# Substitutions in a minibinder against the biotinyl-binding domain of acetyl-CoA carboxylase 1

The target was the biotinyl-binding domain of human acetyl-CoA carboxylase 1.

Target sequence: FEKENDPSVMRSPSAGKLIQYIVEDGGHVFAGQCYAEIEVMKMVMTLTAVESGCIHYVKRPGAALDPGCVLAKMQ

Starting binder sequence: SRNRRAHERIIRLLRRAVEKYRDPKDAARAFRRIVRRAGTRYIPERVYKILEHDANAILSKNASSEDLFRALRSLYRFAARMLRQ

Here is the predicted structure of the unmutated complex.
């Protein structure tokens, strides 16, 4: 099994819907910065980056999210 | 409406803050000052929290001028998008 705590991989904490990205694909974020908004139980949550780097998204806004699914990777 | 004019003014001030300074920390401080002066009276509370949080994160980081400006420009584009809705 892959390690669960890879800081370069950003995952959804819950089921929901991806609303939008705050930072553009390939853009730079710092650890702790907001990078996305998701909808969970009709509420908007912001997600923060685990580590700094250039972010690369694997899902598009509007996508349905499962708990733990990958949203983005740092490079 | 009154909020539309305030939003356009805030967007212009934020853009100027990002473009005026050679030092990205000065730009981020000016950006944060504008956000704080506008407050939640004119900036929706959810958007306000993101803008303040990320401006503070940019201010706390030791990074290249290029990376700091890239992060601040992304934050500006988000602010402009949200306030024009």
């Amino acid at each position: 099994f892959e390690k669960e705590n890879d800081p370069s991989v950003m995952r959804s904490p819950s089921a929901g819907k991806l609303i939008q990205y705050i930072v553009e694909d390939g853009g730079h974020v710092f650890a702790g910065q907001c990078y996305a908004e998701i909808e969970v139980m009709k509420m908007v949550m912001t997600l923060t980056a685990v580590e700094s780097g250039c972010i690369h998204y694997v899902k598009r806004p509007g996508a349905a999210l499962d708990p733990g699914c990958v949203l983005a990777k740092m490079q | 409406s009154r909020n539309r004019r305030a939003h356009e003014r805030i967007i212009r001030l934020l853009r100027r803050a990002v473009e005026k300074y050679r030092d990205p920390k000065d730009a981020a401080r000016a950006f944060r000052r504008i956000v704080r002066r506008a407050g939640t009276r004119y900036i929706p509370e959810r958007v306000y929290k993101i803008l303040e949080h990320d401006a503070n994160a940019i201010l706390s980081k030791n990074a290249s001028s290029e990376d700091l400006f890239r992060a601040l420009r992304s934050l500006y584009r988000f602010a402009a998008r949200m306030l024009r809705q």

All structures and outcomes described here were predicted by computation, and none was measured in an experiment.

## Helices 3 and 4 and the connecting loop

The first mutant changed F to Y at position 78, in binder helix 4, where the phenylalanine lay against target I22. It ranked far higher than the starting design and became the baseline. The tyrosine kept the same contact with I22, so the contacts did not explain the size of the gain. The added hydroxyl may have suited the polar surroundings while the ring preserved the hydrophobic packing.

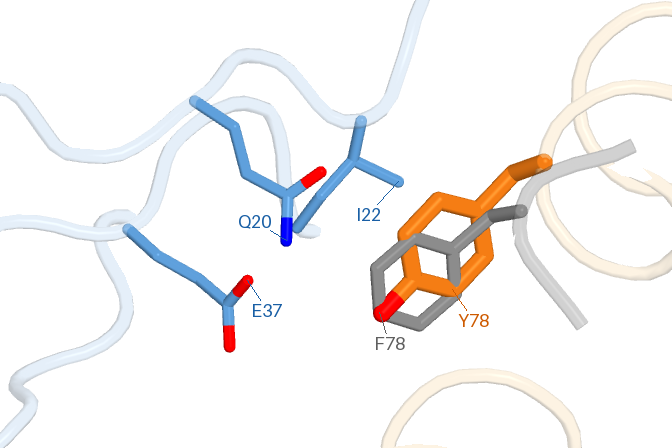
F to Y at binder position 78, with the old side chain in gray, the new one in orange and target Q20, I22 and E37 in blue. These views use one predicted model apiece and draw its polar contacts as dashes; the text follows the consensus of the predictions, so the two can differ.

Two substitutions were then made together: D to N at position 54, in helix 3, and K to E at position 61, in the following loop. Binder D54 had touched target Q33 and C34 and hydrogen-bonded to the C34 backbone, while binder K61 had rested on target F30 and bonded to the backbone of target A31. The double mutant ranked slightly higher, and both substitutions were carried forward. N54 retained the aspartate's contacts, E61 kept F30 but lost the bond to A31, and binder I50 lost contact with target C34. A neutral amide may be easier to bury against backbone than a carboxylate, but this mutant could not separate the two changes.

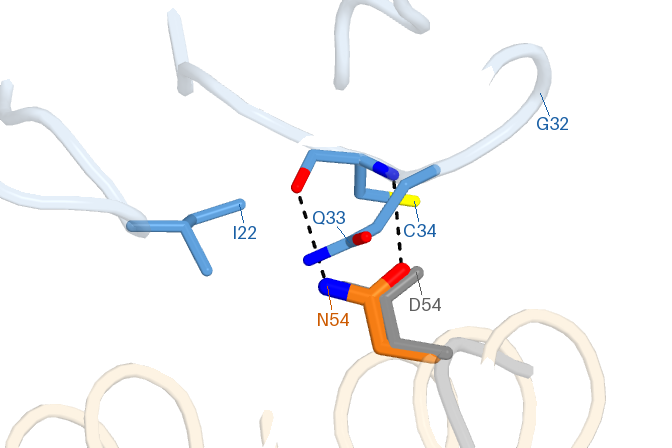
D to N at binder position 54, with target I22, G32, Q33 and C34.

In helix 4, binder L68 was in contact with target F30. Substituting L to W at position 68 gave a mutant that ranked lower than the baseline. The tryptophan still met F30, but binder R70 lost its hydrogen bond to the backbone of target G26. The bulky, rigid indole probably fitted less easily among the side chains surrounding F30.

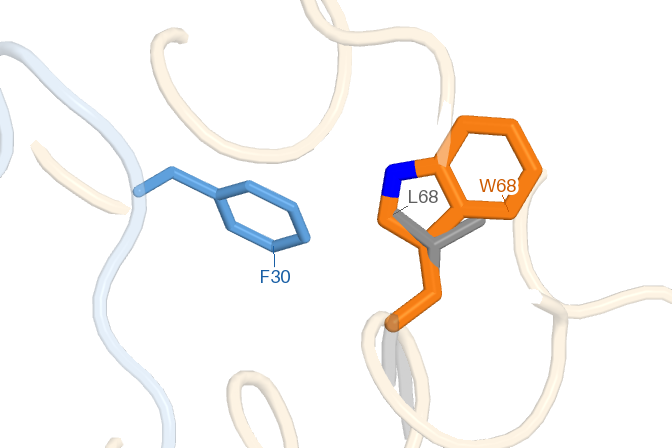
L to W at binder position 68, with target F30.

The next substitution was R to F at position 46, in helix 3, where the arginine lay against target V44. This mutant ranked lower and was set aside. The phenylalanine touched target E37, V44 and T46, and binder Y78 gained a contact with E37, so broader contact did not make a better design. A plausible cost was the removal of a positive charge near the acidic E37.

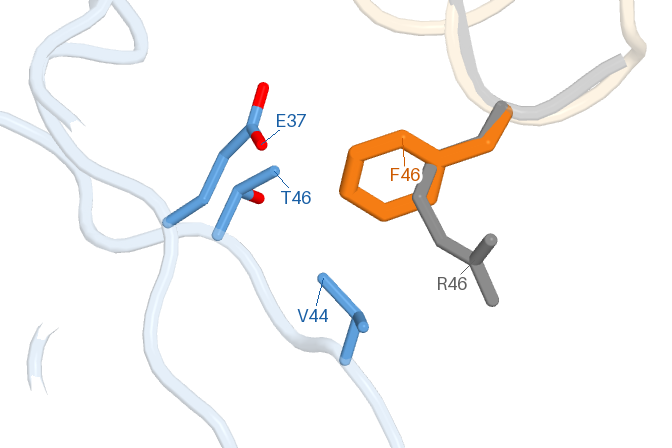
R to F at binder position 46, with target E37, V44 and T46.

## Helix 2 and the ends of the interface helices

Binder V35, in helix 2, had no persistent contact with the target. With V to I at position 35, the design ranked about level with the baseline, and valine was retained. The isoleucine did not engage the target either, and an extra methyl group away from the interface presumably mattered little.

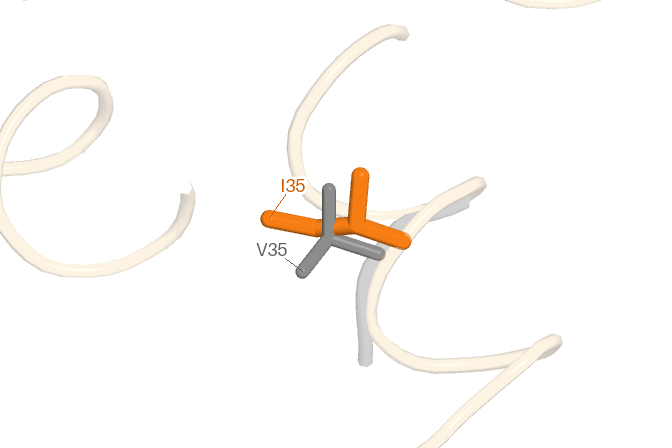
V to I at binder position 35, with no target residue near enough to be drawn.

Near the end of helix 4, M to Q at position 82 replaced a methionine that only grazed target Q20. The ranking was essentially unchanged, and the baseline stood. The glutamine formed a hydrogen bond to Q20; elsewhere, binder D67 reached target F30 and binder R70 lost its bond to target G26. A hydrogen bond at the edge of an interface competes with water, which may explain why this one brought no net gain.

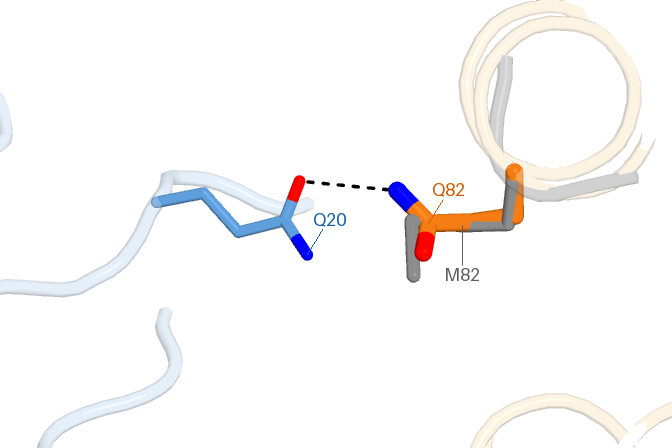
M to Q at binder position 82, with target Q20.

The binder leucine beside target F30 was varied again, with L to M at position 68. This mutant ranked much like the baseline and was not adopted. Methionine maintained the contact with F30, which binder D67 now also touched. Taken with the tryptophan result, this suggested that the site accepted a hydrophobic side chain of roughly leucine's size more readily than a large ring system.

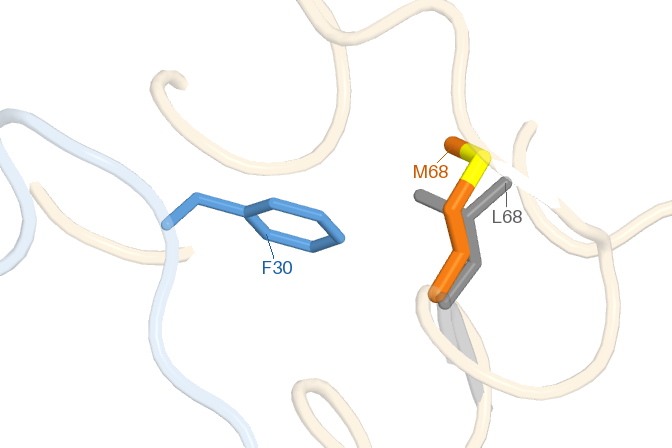
L to M at binder position 68, with target F30.

## Helix 3 along the target surface

Another mutant carried R to V at position 46, replacing the arginine that leaned on target V44. It ranked lower, so arginine stayed. The short valine made only marginal contact with target E37 and V44, while binder D67 gained contact with target F30. Since both a large and a small hydrophobic residue had fared worse here, the position appeared to favor arginine's combination of reach and positive charge.

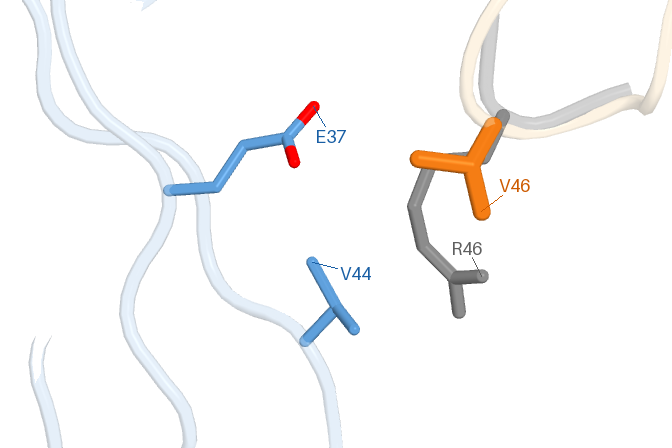
R to V at binder position 46, with target E37 and V44.

Further along helix 3, binder H53 hydrogen-bonded to the backbone of target G32 and lay against target C34. Changing H to D at position 53 lowered the ranking, and the substitution was dropped. The aspartate had no lasting contact with the target, although binder S74 picked up a contact with target V23. Aspartate is shorter than histidine, lacks a ring and ordinarily cannot donate a hydrogen bond to a backbone carbonyl, any of which could have contributed.

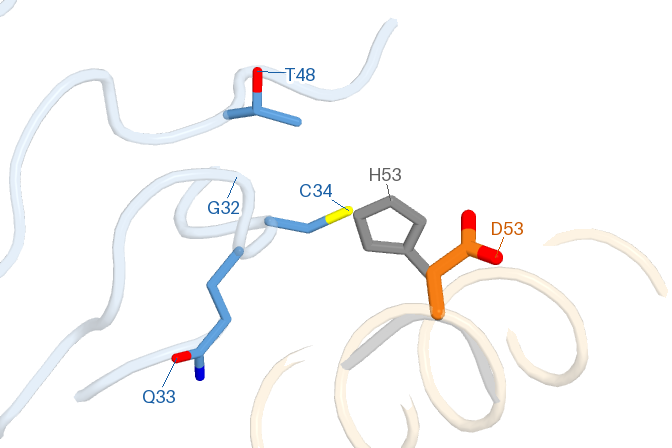
H to D at binder position 53, with target G32, Q33, C34 and T48.

## The polar residues of helix 4

Binder R81 formed hydrogen bonds to target Q20 and to the backbone of target Y21. The mutant with R to H at position 81 ranked about the same as the baseline, which was kept. Histidine lost both bonds and only brushed Q20, while binder S74 gained contact with target V23. The arginine's bonds apparently contributed little on balance, perhaps because fixing a long, flexible side chain in place has its own cost.

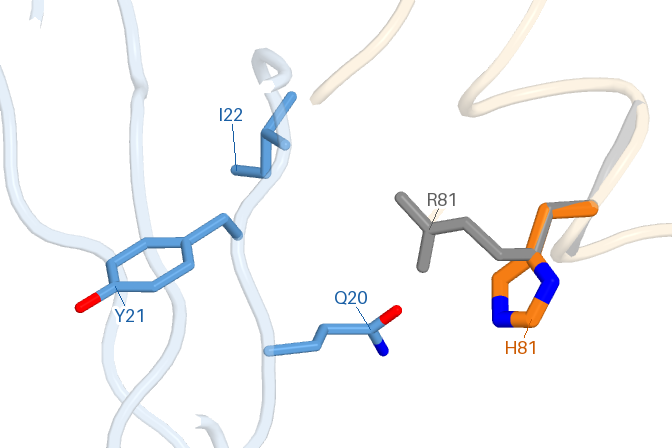
R to H at binder position 81, with target Q20, Y21 and I22.

One helical turn earlier, R to H at position 77 replaced an arginine that formed a salt bridge with target E24. The ranking hardly moved, and the substitution was not carried forward. The histidine made no consistent target contact, and binder R70 no longer touched target H28. The salt bridge thus seemed dispensable, as ion pairs accessible to water often are.

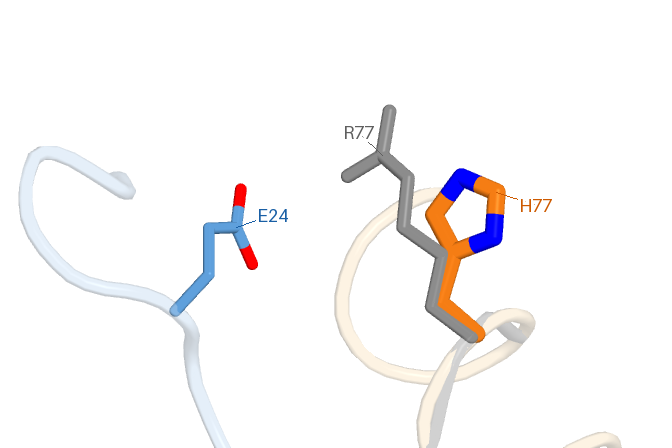
R to H at binder position 77, with target E24.

Target E24 also accepted a hydrogen bond from binder S74. With S to R at position 74, the mutant ranked far lower and was discarded. The binder could no longer be placed reliably on the target, so no contacts could be assigned to the arginine. Although its charge would complement E24, there was probably too little room for it where the serine had sat.

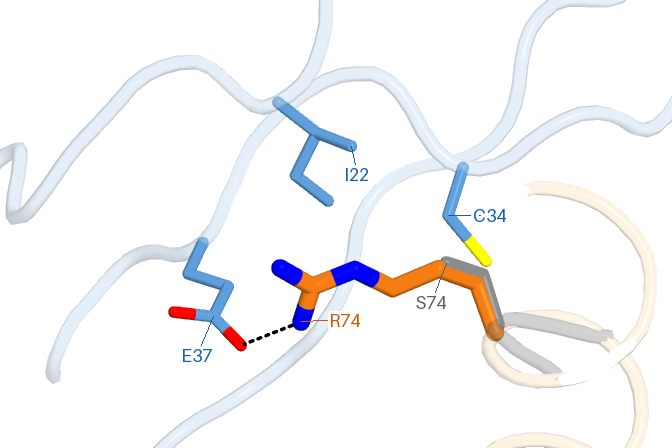
S to R at binder position 74, with the previous binder superimposed on the new pose and target I22, C34 and E37 drawn.

## Helix 3 and the surroundings of target F30

In helix 3, A to V at position 57 enlarged a side chain that scarcely reached target Q33. This mutant ranked slightly higher and became the baseline, adding V57 to Y78, N54 and E61. The valine rested more fully against Q33. Its extra methyl groups likely filled a small gap at the interface.

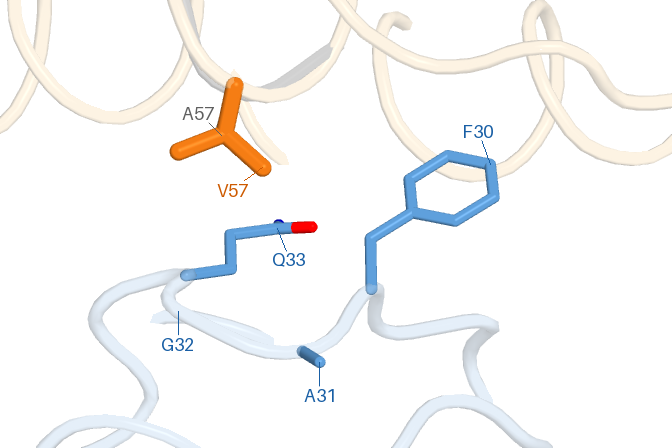
A to V at binder position 57, with target F30, A31, G32 and Q33.

In the binder loop, E to A at position 61 shortened a residue that touched target F30. The result ranked on a par with the new baseline, and glutamate was retained. Alanine still contacted F30, while binder R70 lost its bond to the backbone of target G26. The part of residue 61 nearest the backbone seemed sufficient for this contact, with little owed to the carboxylate.

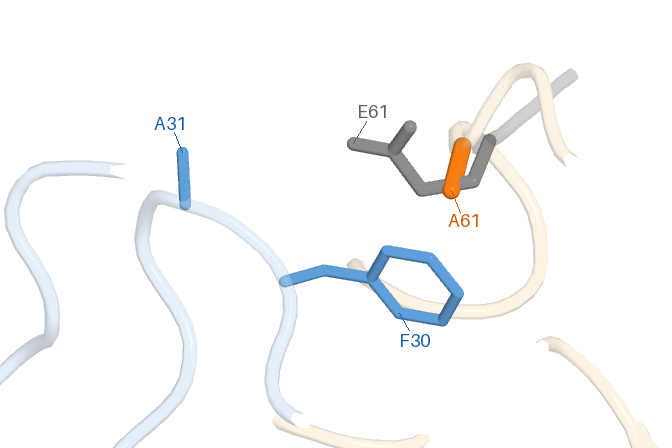
E to A at binder position 61, with target F30 and A31.

Binder I50, in helix 3, sat against target I22, E37 and T46. The substitution I to K at position 50 ranked far lower and was not kept. The prediction gave no dependable arrangement of the complex, leaving the lysine's contacts unknown. The likely cause was a charged group in place of a branched hydrophobic side chain at a closely packed site, a cost that the nearby E37 apparently did not offset.

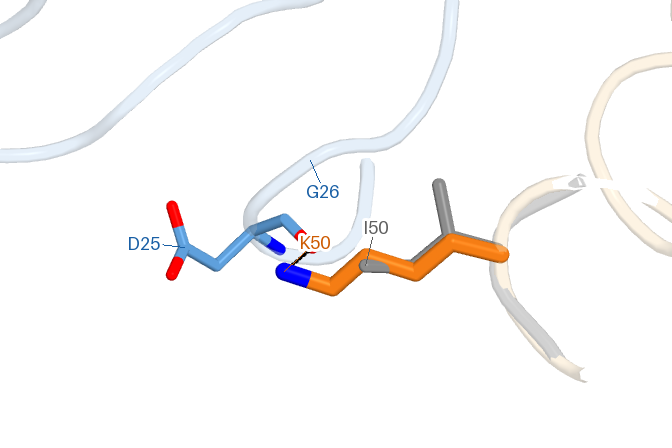
I to K at binder position 50, with the previous binder superimposed on the new pose and target D25 and G26 drawn.

Back in the loop, A to W at position 63 replaced an alanine that lay against target F30. This mutant ranked far below the baseline and was rejected. The binder adopted a different pose, in which the tryptophan touched target M41 and M43. The indole presumably could not fit in the alanine's space beside F30, and the alternative arrangement did not make up for the original one.

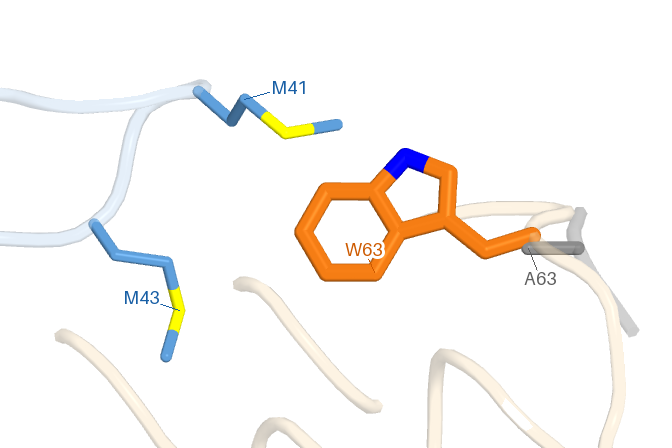
A to W at binder position 63, with the previous binder superimposed on the new pose and target M41 and M43 drawn.

Binder I58, in helix 3, also bordered target F30. Exchanging I to L at position 58 left the ranking about where it was, and isoleucine stayed. Leucine preserved the F30 contact, while binder M82 lost its contact with target Q20. Hydrophobic character and size seemed to matter more here than the position of the branch.

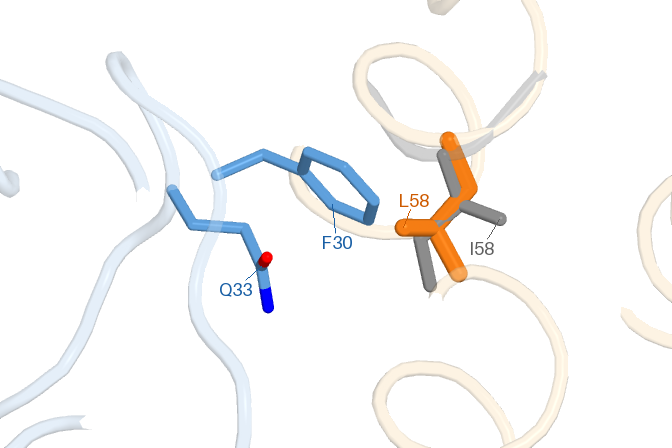
I to L at binder position 58, with target F30 and Q33.

The substitution E to K at position 61 restored the starting residue where the glutamate touched target F30. It ranked about equal to the baseline, which kept E61. Lysine contacted F30 and regained the hydrogen bond to the backbone of target A31, while binder R70 lost its bond to target G26. The similar results for lysine, glutamate and alanine suggested that the earlier double mutant owed its slight gain to N54, although that substitution was never tested alone.

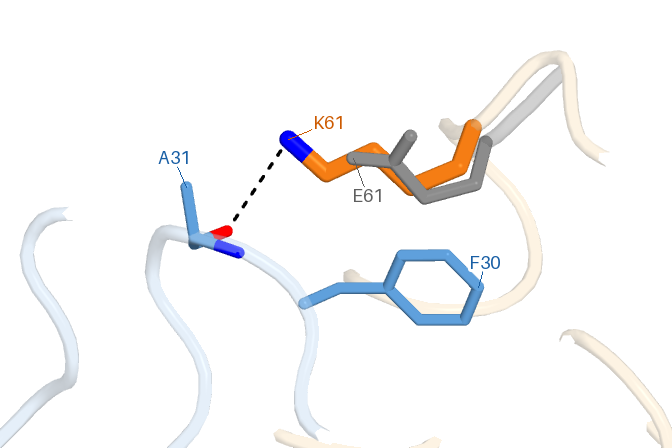
E to K at binder position 61, with target F30 and A31.

In helix 3, H to W at position 53 replaced the histidine that bonded to the backbone of target G32 and touched target C34. The mutant ranked neither clearly higher nor lower, and histidine was retained. Tryptophan reproduced both interactions. Elsewhere, binder R46 exchanged a salt bridge with target E37 for a hydrogen bond to the backbone of target V44, binder S74 gained contact with target V23, and binder M82 lost contact with target Q20. Histidine and tryptophan both offer an aromatic ring with an NH donor, which may explain why they served alike where aspartate did not.

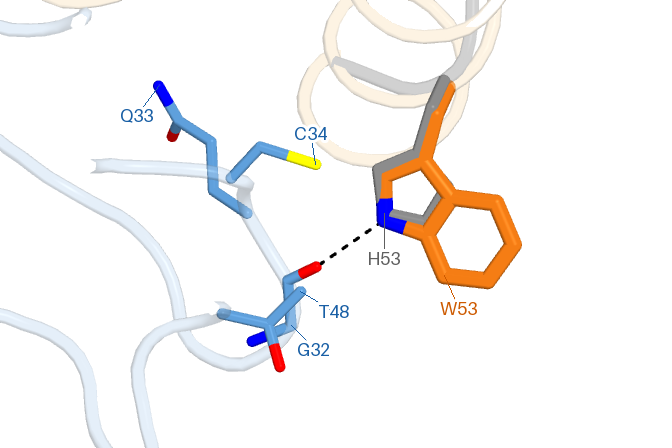
H to W at binder position 53, with target G32, Q33, C34 and T48.

## The interface as a whole

The best design combined F to Y at position 78, D to N at position 54, K to E at position 61 and A to V at position 57. It ranked far higher than the starting design, and its interface was predicted with confidence. In this complex, binder Y78 hydrogen-bonded to target E37 as well as touching target I22. That offered a possible explanation for the large first gain, although the bond had not appeared when the tyrosine was introduced.

Final binder sequence: SRNRRAHERIIRLLRRAVEKYRDPKDAARAFRRIVRRAGTRYIPERVYKILEHNANVILSENASSEDLFRALRSLYRYAARMLRQ

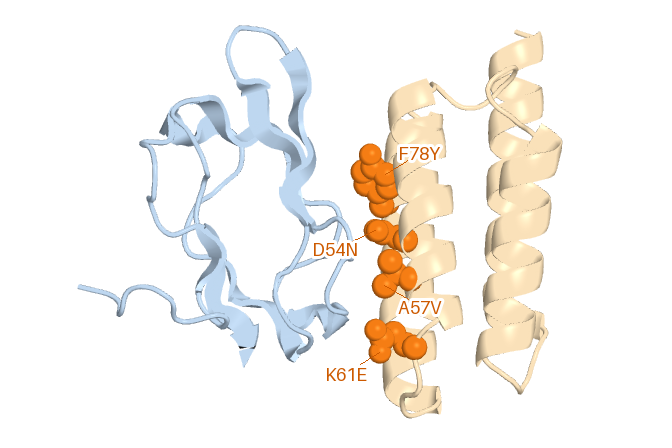
The whole final complex, with the target in pale blue, the binder in pale orange and the side chains that differ from the start as orange spheres.

The predictions favored a binder that covered two hydrophobic sites on the target. Around target I22, they favored a hydrophobic residue at binder position 50 and tyrosine over phenylalanine at 78. Around target F30, they favored medium-sized hydrophobic side chains at binder positions 58 (isoleucine or leucine) and 68 (leucine or methionine), with a small one at 63; binder A71 also lined this site but was not varied.

Along target G32 to C34, the preferred binder residues were a ring with a hydrogen-bond donor at 53, valine by a slight margin at 57 and, less certainly, asparagine at 54. Arginine was favored at binder position 46, near target E37 and V44, and the small serine at 74, beside target E24. Binder positions 35, 61, 77, 81 and 82 tolerated the substitutions tried, even where a hydrogen bond or salt bridge was lost.

The predictions weighed most heavily against lysine at position 50 and against bulky replacements for the small residues at 63 and 74, each of which unsettled or changed the modelled pose. They also disfavored hydrophobic residues at 46, aspartate at 53 and tryptophan at 68.